Researcher: The starting design is a 71-residue minibinder against a SnoaL-like protein from Microbacterium.

Target sequence, possibly a single domain: MTASETLARYIAATNTHDFDEVQQLLDASAVYYFGDATCAGLAAVRAYFERTWALIPDEDYGAEDITWVVDAADAAVAVYTYRWSGHIDGQTRSGSGRATNVFHRTDSGWRLVHEHLSAGSAEEAGAGSDGDDICHSDR

Starting binder: MSEEEKRELRSYMVRRAEEVIELFPPEEKEEVRERLERQIAKLMERVDILELEQLKKMFDNKLIVVEAEAQ

The predicted pose of the binder on its target:
């Protein structure tokens, strides 16, 4: 399985809304910079994902315009536009921004070691597309 | 979700699961089946929260993850 295939599998795993699927693709020491929080290690990352899925039960997450800025035998780094959509309290919500994923290869396969999410620009953070509210999920 | 929709959802998931199970070697099929049956059960617990098509989509994503393991 390549790093590119691992990224695609990671996106599919997040859309299962089952962290046991996501966890299989994470390094045990993975660090996430979400827009509103730093989550270090599997317990913190699980809690963040599960809170998000509780808030947005039908969340759909995607990656667009993927560029591999590192593509080596044992390390790979992708940058892409993330997008998500779903409903919060029955109201349509969506959002987008920038993502960096850092993978390393282990004997058991590629593992995500770091994800960094940021908004597309400061001006867009306040504009809102029906209420990506911030504390959860500019993923 | 109506009883008819619940039957449609379960029928969909079982049918799709069998398609994916067939991709695996015979000695692995039972383990894959047990995994997918657990996932079907988890999703059936959510029929009062999510709509039919959204649950189908979530199951399709679980199948993508499992298919990647078939090579």
């Amino acid at each position: 399985m390549t790093a590119s295939e691992t990224l695609a599998r990671y996106i599919a795993a997040t859309n299962t809304h089952d962290f046991d699927e996501v966890q299989q693709l994470l390094d045990a020491s993975a660090v996430y910079y979400f827009g509103d929080a730093t989550c270090a290690g599997l317990a913190a990352v699980r809690a963040y994902f599960e809170r998000t899925w509780a808030l947005i039960p039908d969340e759909d997450y995607g990656a667009e315009d993927i560029t591999w800025v590192v593509d080596a035998a044992d390390a790979a780094v992708a940058v892409y536009t993330y997008r998500w959509s779903g409903h919060i309290d029955g109201q349509t919500r969506s959002g987008s921004g920038r993502a960096t994923n850092v993978f390393h290869r282990t004997d058991s396969g590629w593992r995500l070691v770091h994800e960094h999410l940021s908004a597309g620009s400061a001006e867009e953070a306040g504009a809102g597309s029906d209420g990506d509210d911030i504390c959860h999920s500019d993923r | 979700m109506s009883e008819e929709e619940k039957r449609e959802l379960r029928s969909y998931m079982v049918r799709r699961a069998e398609e994916v199970i067939e991709l695996f070697p015979p000695e692995e099929k039972e383990e894959v089946r047990e995994r997918l049956e657990r996932q079907i059960a988890k999703l059936m617990e959510r029929v009062d929260i999510l709509e039919l098509e959204q649950l189908k989509k979530m199951f399709d994503n679980k199948l993508i993850v499992v298919e990647a393991e078939a090579q």

How does it sit?

Modeller: All structures and outcomes here come from computation, not measurement. On binder helix 2, Arg35 and Gln39 meet target Glu21, and Lys42 pairs with target Asp18. The binder's loop residue Leu50 rests on target Pro57 and Asp58. Helix 3 runs from target Asp58 and Asp60, past His17, Thr16 and Ala12, to Arg9.

Researcher: What does the first round's swap, Met58 to Gln in helix 3, do?

Modeller: It ranks far higher and becomes the parent, the design that new swaps are made on and compared with. Both side chains lie against target His17, but the glutamine amide also hydrogen-bonds to the backbone of target Pro57, which probably explains the gain.

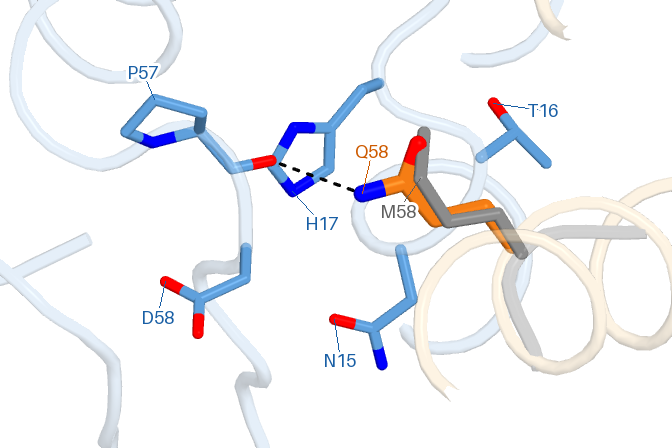
Met58 to Gln near target His17 and Pro57, with the old side chain gray, the new one orange and target residues blue. Only one of the repeated predictions is pictured each time, with dashes for its possible hydrogen bonds; the description keeps to bonds found in a majority of the models.

Researcher: And Val65 to Lys with Ala68 to Tyr, further along that helix?

Modeller: The pair ranks far lower. Lys65 reaches target Glu21 and Gln24, and Tyr68 hydrogen-bonds to target Glu5. However, valine's fit against target Ala12 and Ala13 is gone, as is binder Arg35's salt bridge. The new polar contacts apparently cannot repay those losses.

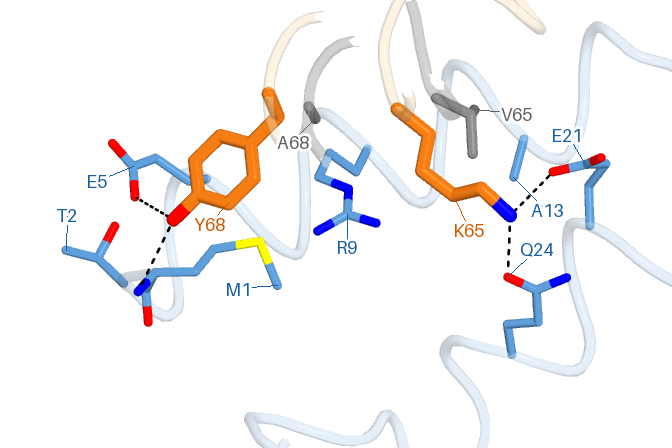
Val65 to Lys and Ala68 to Tyr, with target Glu5, Arg9, Ala13, Glu21 and Gln24.

Researcher: In helix 2, what about Gln39 to Ile with Lys42 to Gln?

Modeller: That is predicted to bind far worse, and its placement becomes uncertain. Gln39 only grazes the target in this parent, while Lys42 forms a salt bridge with target Asp18. Losing that charge is a plausible cause, though the swaps can't be separated.

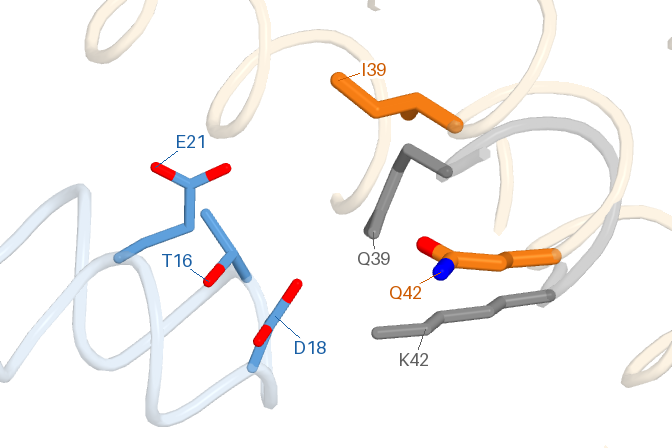
Gln39 to Ile and Lys42 to Gln, with target Thr16, Asp18 and Glu21.

Researcher: How does Asn61 to Glu fare?

Modeller: It is computed to be strongly unfavorable. Asparagine sits against target Ala12 and Asn15. Glutamate touches target Asn15 and Thr16 instead, and binder Ile64 also loses Ala12. A longer, charged side chain seems to fit poorly here.

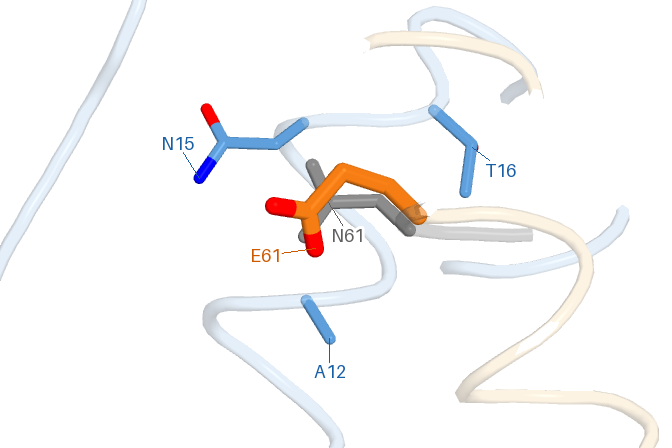
Asn61 to Glu beside target Ala12, Asn15 and Thr16.

Researcher: Next is Glu4 to Ala, in helix 1, with Lys62 to Val.

Modeller: This ranks better, and both swaps carry forward. Position 4 has no lasting target contact either way. Valine gives up lysine's salt bridges to target Asp18 and Glu21 but stays against Thr16, while binder Gln39 gains hydrogen bonds to both acids. A compact residue may leave Gln39 room, though neither swap is tested alone.

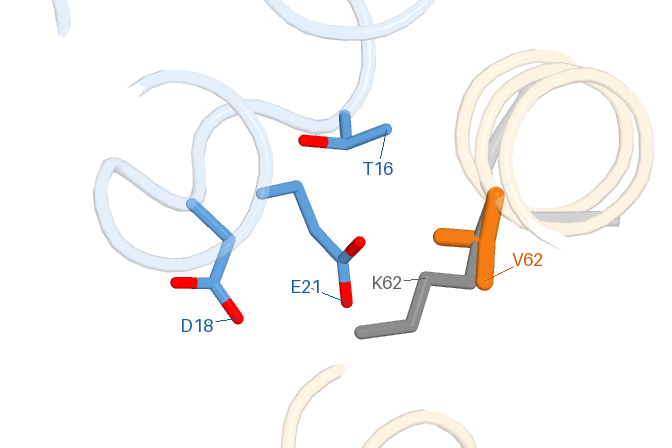
Lys62 to Val, with target Thr16, Asp18 and Glu21.

Researcher: Does Glu51 to Ser, in the loop, matter?

Modeller: It ranks about level, so the parent stays. Neither side chain keeps in touch with the target, which fits the indifference.

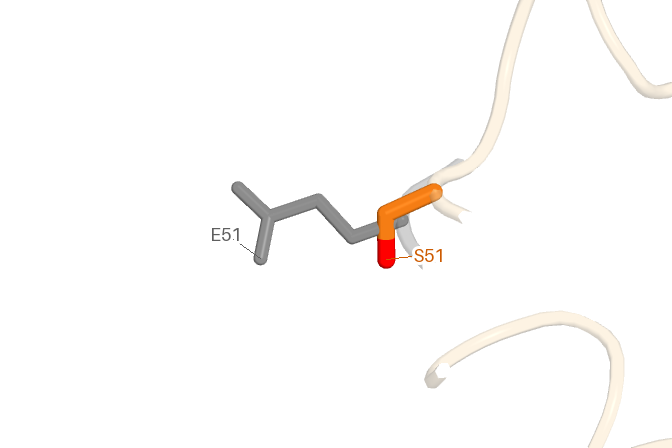
Glu51 to Ser, with no target residue near enough to draw.

Researcher: What about Ile49 to Thr, ending helix 2, with Ala68 to Tyr?

Modeller: The ranking is essentially unchanged, and neither is kept. Threonine touches target Pro57 as isoleucine does. Tyrosine extends alanine's contact with target Arg9 to Met1, Glu5 and Ala8 without evident benefit. Its tolerance here suggests that Lys65 is the trouble in the earlier pairing.

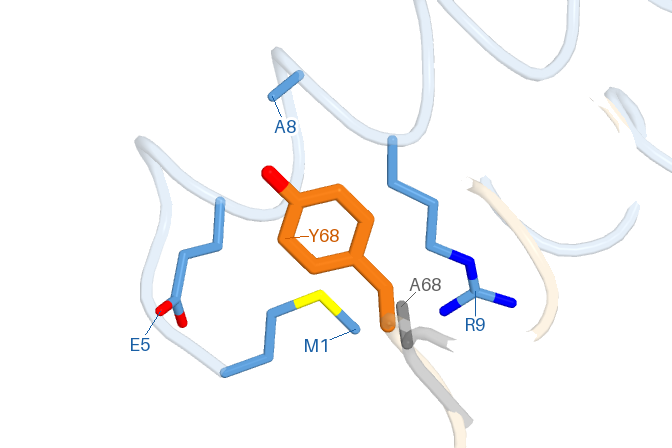
Ala68 to Tyr, with target Met1, Glu5, Ala8 and Arg9.

Researcher: And Asn61 to Ala with Glu69 to Ala?

Modeller: Together they rank lower. Ala61 touches target Asn15 and Thr16 but misses Ala12, as glutamate does there. Ala69 cannot form Glu69's salt bridge with target Arg9. Either loss could be responsible.

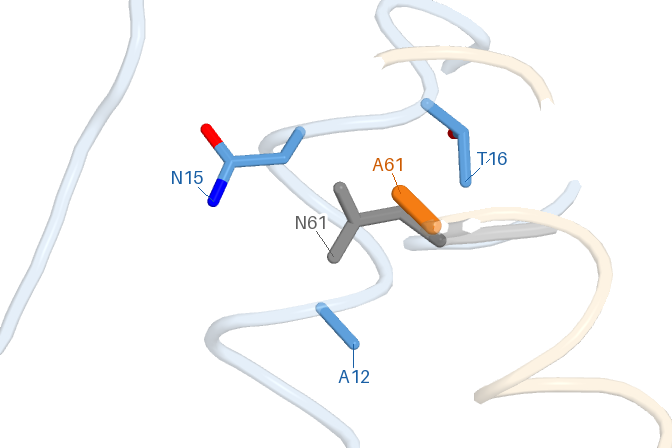
Asn61 to Ala beside target Ala12, Asn15 and Thr16.

Researcher: How does Gln39 to Met compare?

Modeller: It is computed to be roughly neutral and isn't adopted. Methionine trades hydrogen bonds to target Asp18 and Glu21 for packing against Glu21. New contacts elsewhere, including binder Arg46's hydrogen bond to the target Thr16 backbone, may compensate.

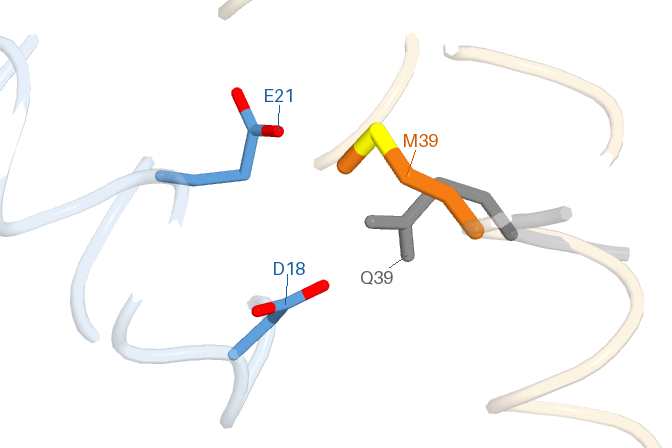
Gln39 to Met, with target Asp18 and Glu21.

Researcher: What happens with Val62 to Asp and Ala68 to Leu?

Modeller: This variant ranks far worse, with no reliable docking arrangement. In the parent, Val62 rests on target Thr16 and Ala68 on Arg9. Since position 68 can accommodate tyrosine, I suspect the aspartate, which brings negative charge near target Asp18 and Glu21.

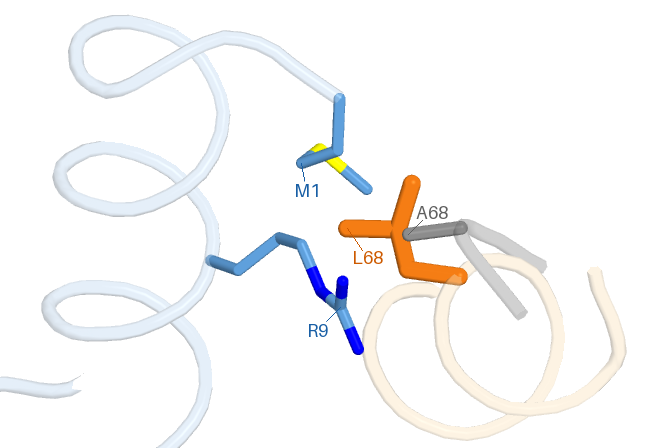
Ala68 to Leu, with target Met1 and Arg9.

Researcher: Then Lys57 to Arg with Gln58 to Met?

Modeller: The combination is predicted to bind worse. Arginine keeps the positive charge but not lysine's salt bridge to target Asp60. Methionine still touches target His17 but loses the hydrogen bond to the Pro57 backbone. That reverses the first round's swap, so arginine need not be the cause.

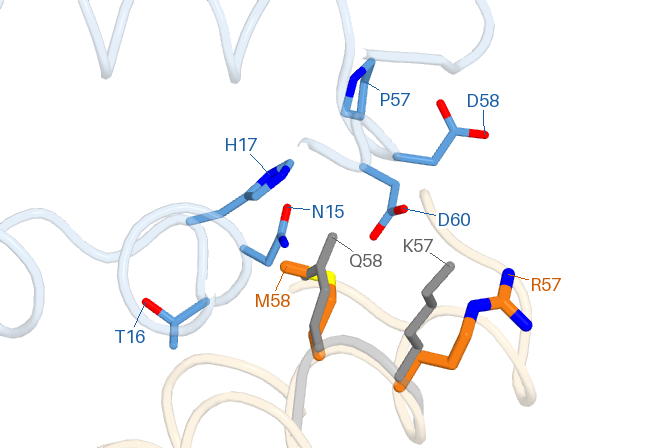
Lys57 to Arg and Gln58 to Met, with target His17, Pro57 and Asp60.

Researcher: What about Arg35 to Asp with Glu69 to Trp?

Modeller: They are computed to be highly unfavorable, leaving the binder's position in doubt. The swaps remove the partners of target Glu21 and Arg9, and Asp35 would face a like charge. Those salt bridges may help hold the binder in register.

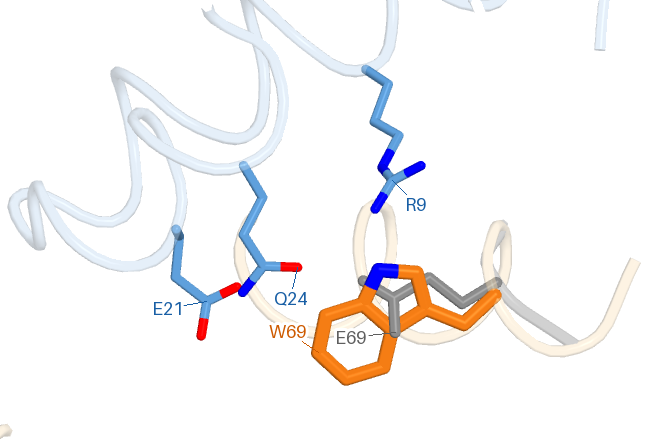
Glu69 to Trp, overlaid on the parent's pose, with target Arg9, Glu21 and Gln24.

Researcher: And Gln58 to Leu?

Modeller: Leucine ranks far below the parent. Like methionine, it contacts target His17 but has no side-chain donor for the Pro57 backbone. This single swap strengthens the case that glutamine's hydrogen bond matters.

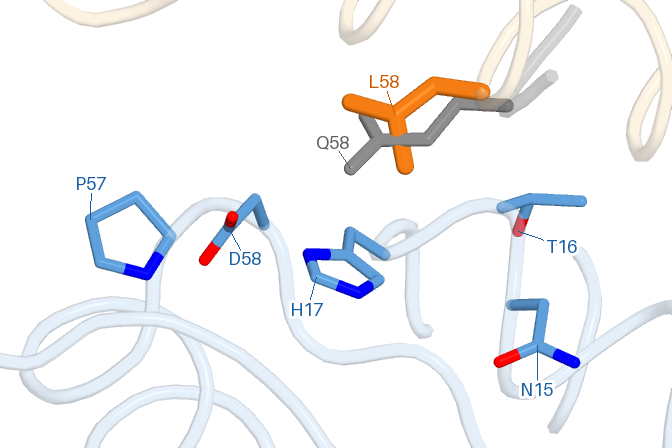
Gln58 to Leu near target His17 and Pro57.

Researcher: What does Arg35 to Ala do?

Modeller: It ranks worse. Alanine loses the salt bridge to target Glu21 and makes no stable contact in its place. Binder Arg46 gains a hydrogen bond to the target Thr16 backbone, but that apparently falls short of replacing the charge pair.

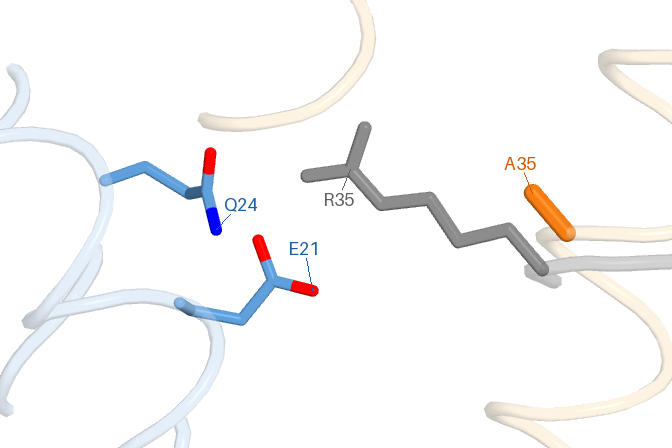
Arg35 to Ala, with target Glu21 and Gln24.

Researcher: How about Gln39 to His?

Modeller: Histidine is predicted to bind better and joins the parent. It gives up the hydrogen bond to target Asp18, keeps the one to Glu21, and lays its ring against both. Glutamine offers mainly hydrogen bonding and methionine only packing, so combining them may be the advantage.

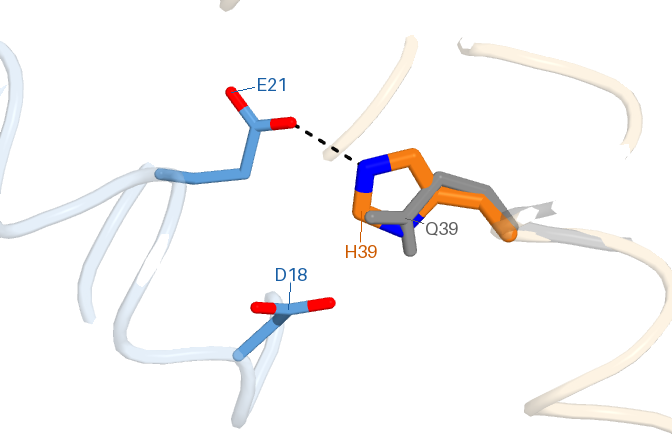
Gln39 to His, with target Asp18 and Glu21.

Researcher: And Val62 to Ser with Glu69 to Phe?

Modeller: That pair ranks much lower. Serine hardly reaches target Thr16, where valine packs. Phenylalanine lies against target Arg9 but cannot pair with its charge. Both losses may contribute.

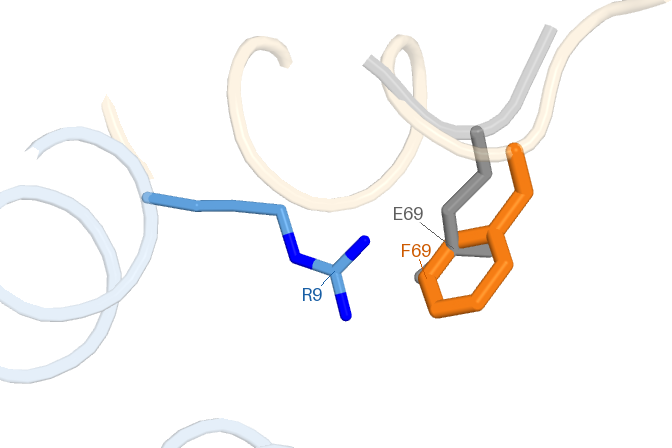
Glu69 to Phe beside target Arg9.

Researcher: What about Arg35 to Ile with Leu50 to Met?

Modeller: The result is predicted to bind much worse. Isoleucine forfeits the salt bridge to target Glu21. Methionine keeps leucine's contacts with target Pro57 and Asp58, but binder Ile49 slips off Pro57. Losing Arg35 is costly even alone, so methionine's share is unclear.

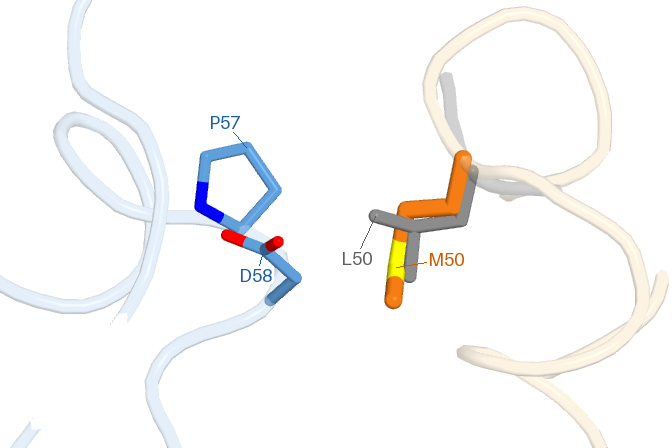
Leu50 to Met, with target Pro57 and Asp58.

Researcher: Which design comes out best overall?

Modeller: The one carrying Glu4 to Ala, Gln39 to His, Met58 to Gln and Lys62 to Val. It ranks far above the start, with a confidently predicted interface.

Final binder: MSEAEKRELRSYMVRRAEEVIELFPPEEKEEVRERLERHIAKLMERVDILELEQLKKQFDNVLIVVEAEAQ

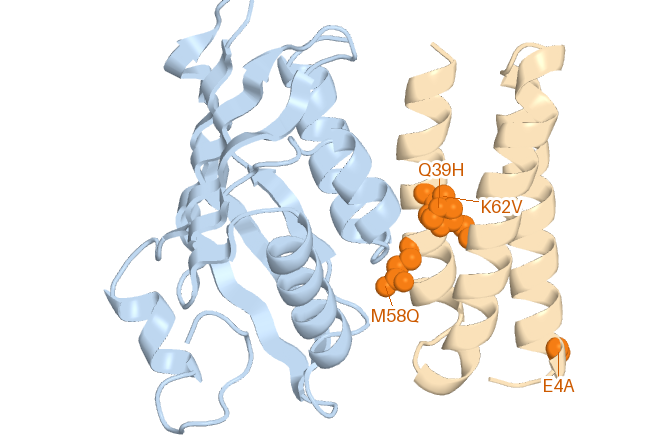
The final complex, with the target pale blue, the binder pale orange and side chains changed from the start as orange spheres.

Researcher: So what does this target want from a binder?

Modeller: The predictions favor Gln58, donating a hydrogen bond to the target Pro57 backbone, and Arg35 and His39 engaging target Glu21. They favor compact side chains along the target helix: Asn61 against Ala12 and Asn15, and probably Val62 on Thr16 and Val65 on Ala12 and Ala13.

Paired swaps also suggest keeping the charge partners: binder Lys42 for target Asp18, Glu69 for target Arg9 and, less certainly, Lys57 for target Asp60. Binder Ile49 and Leu50 cover target Pro57, while positions 51 and 68 look more permissive.

The predictions argue against hydrophobic replacements at 58, glutamate at 61 and removing the positive charge at 35. Acidic residues facing target Asp18 and Glu21, or a long charged side chain at 65, also look best avoided.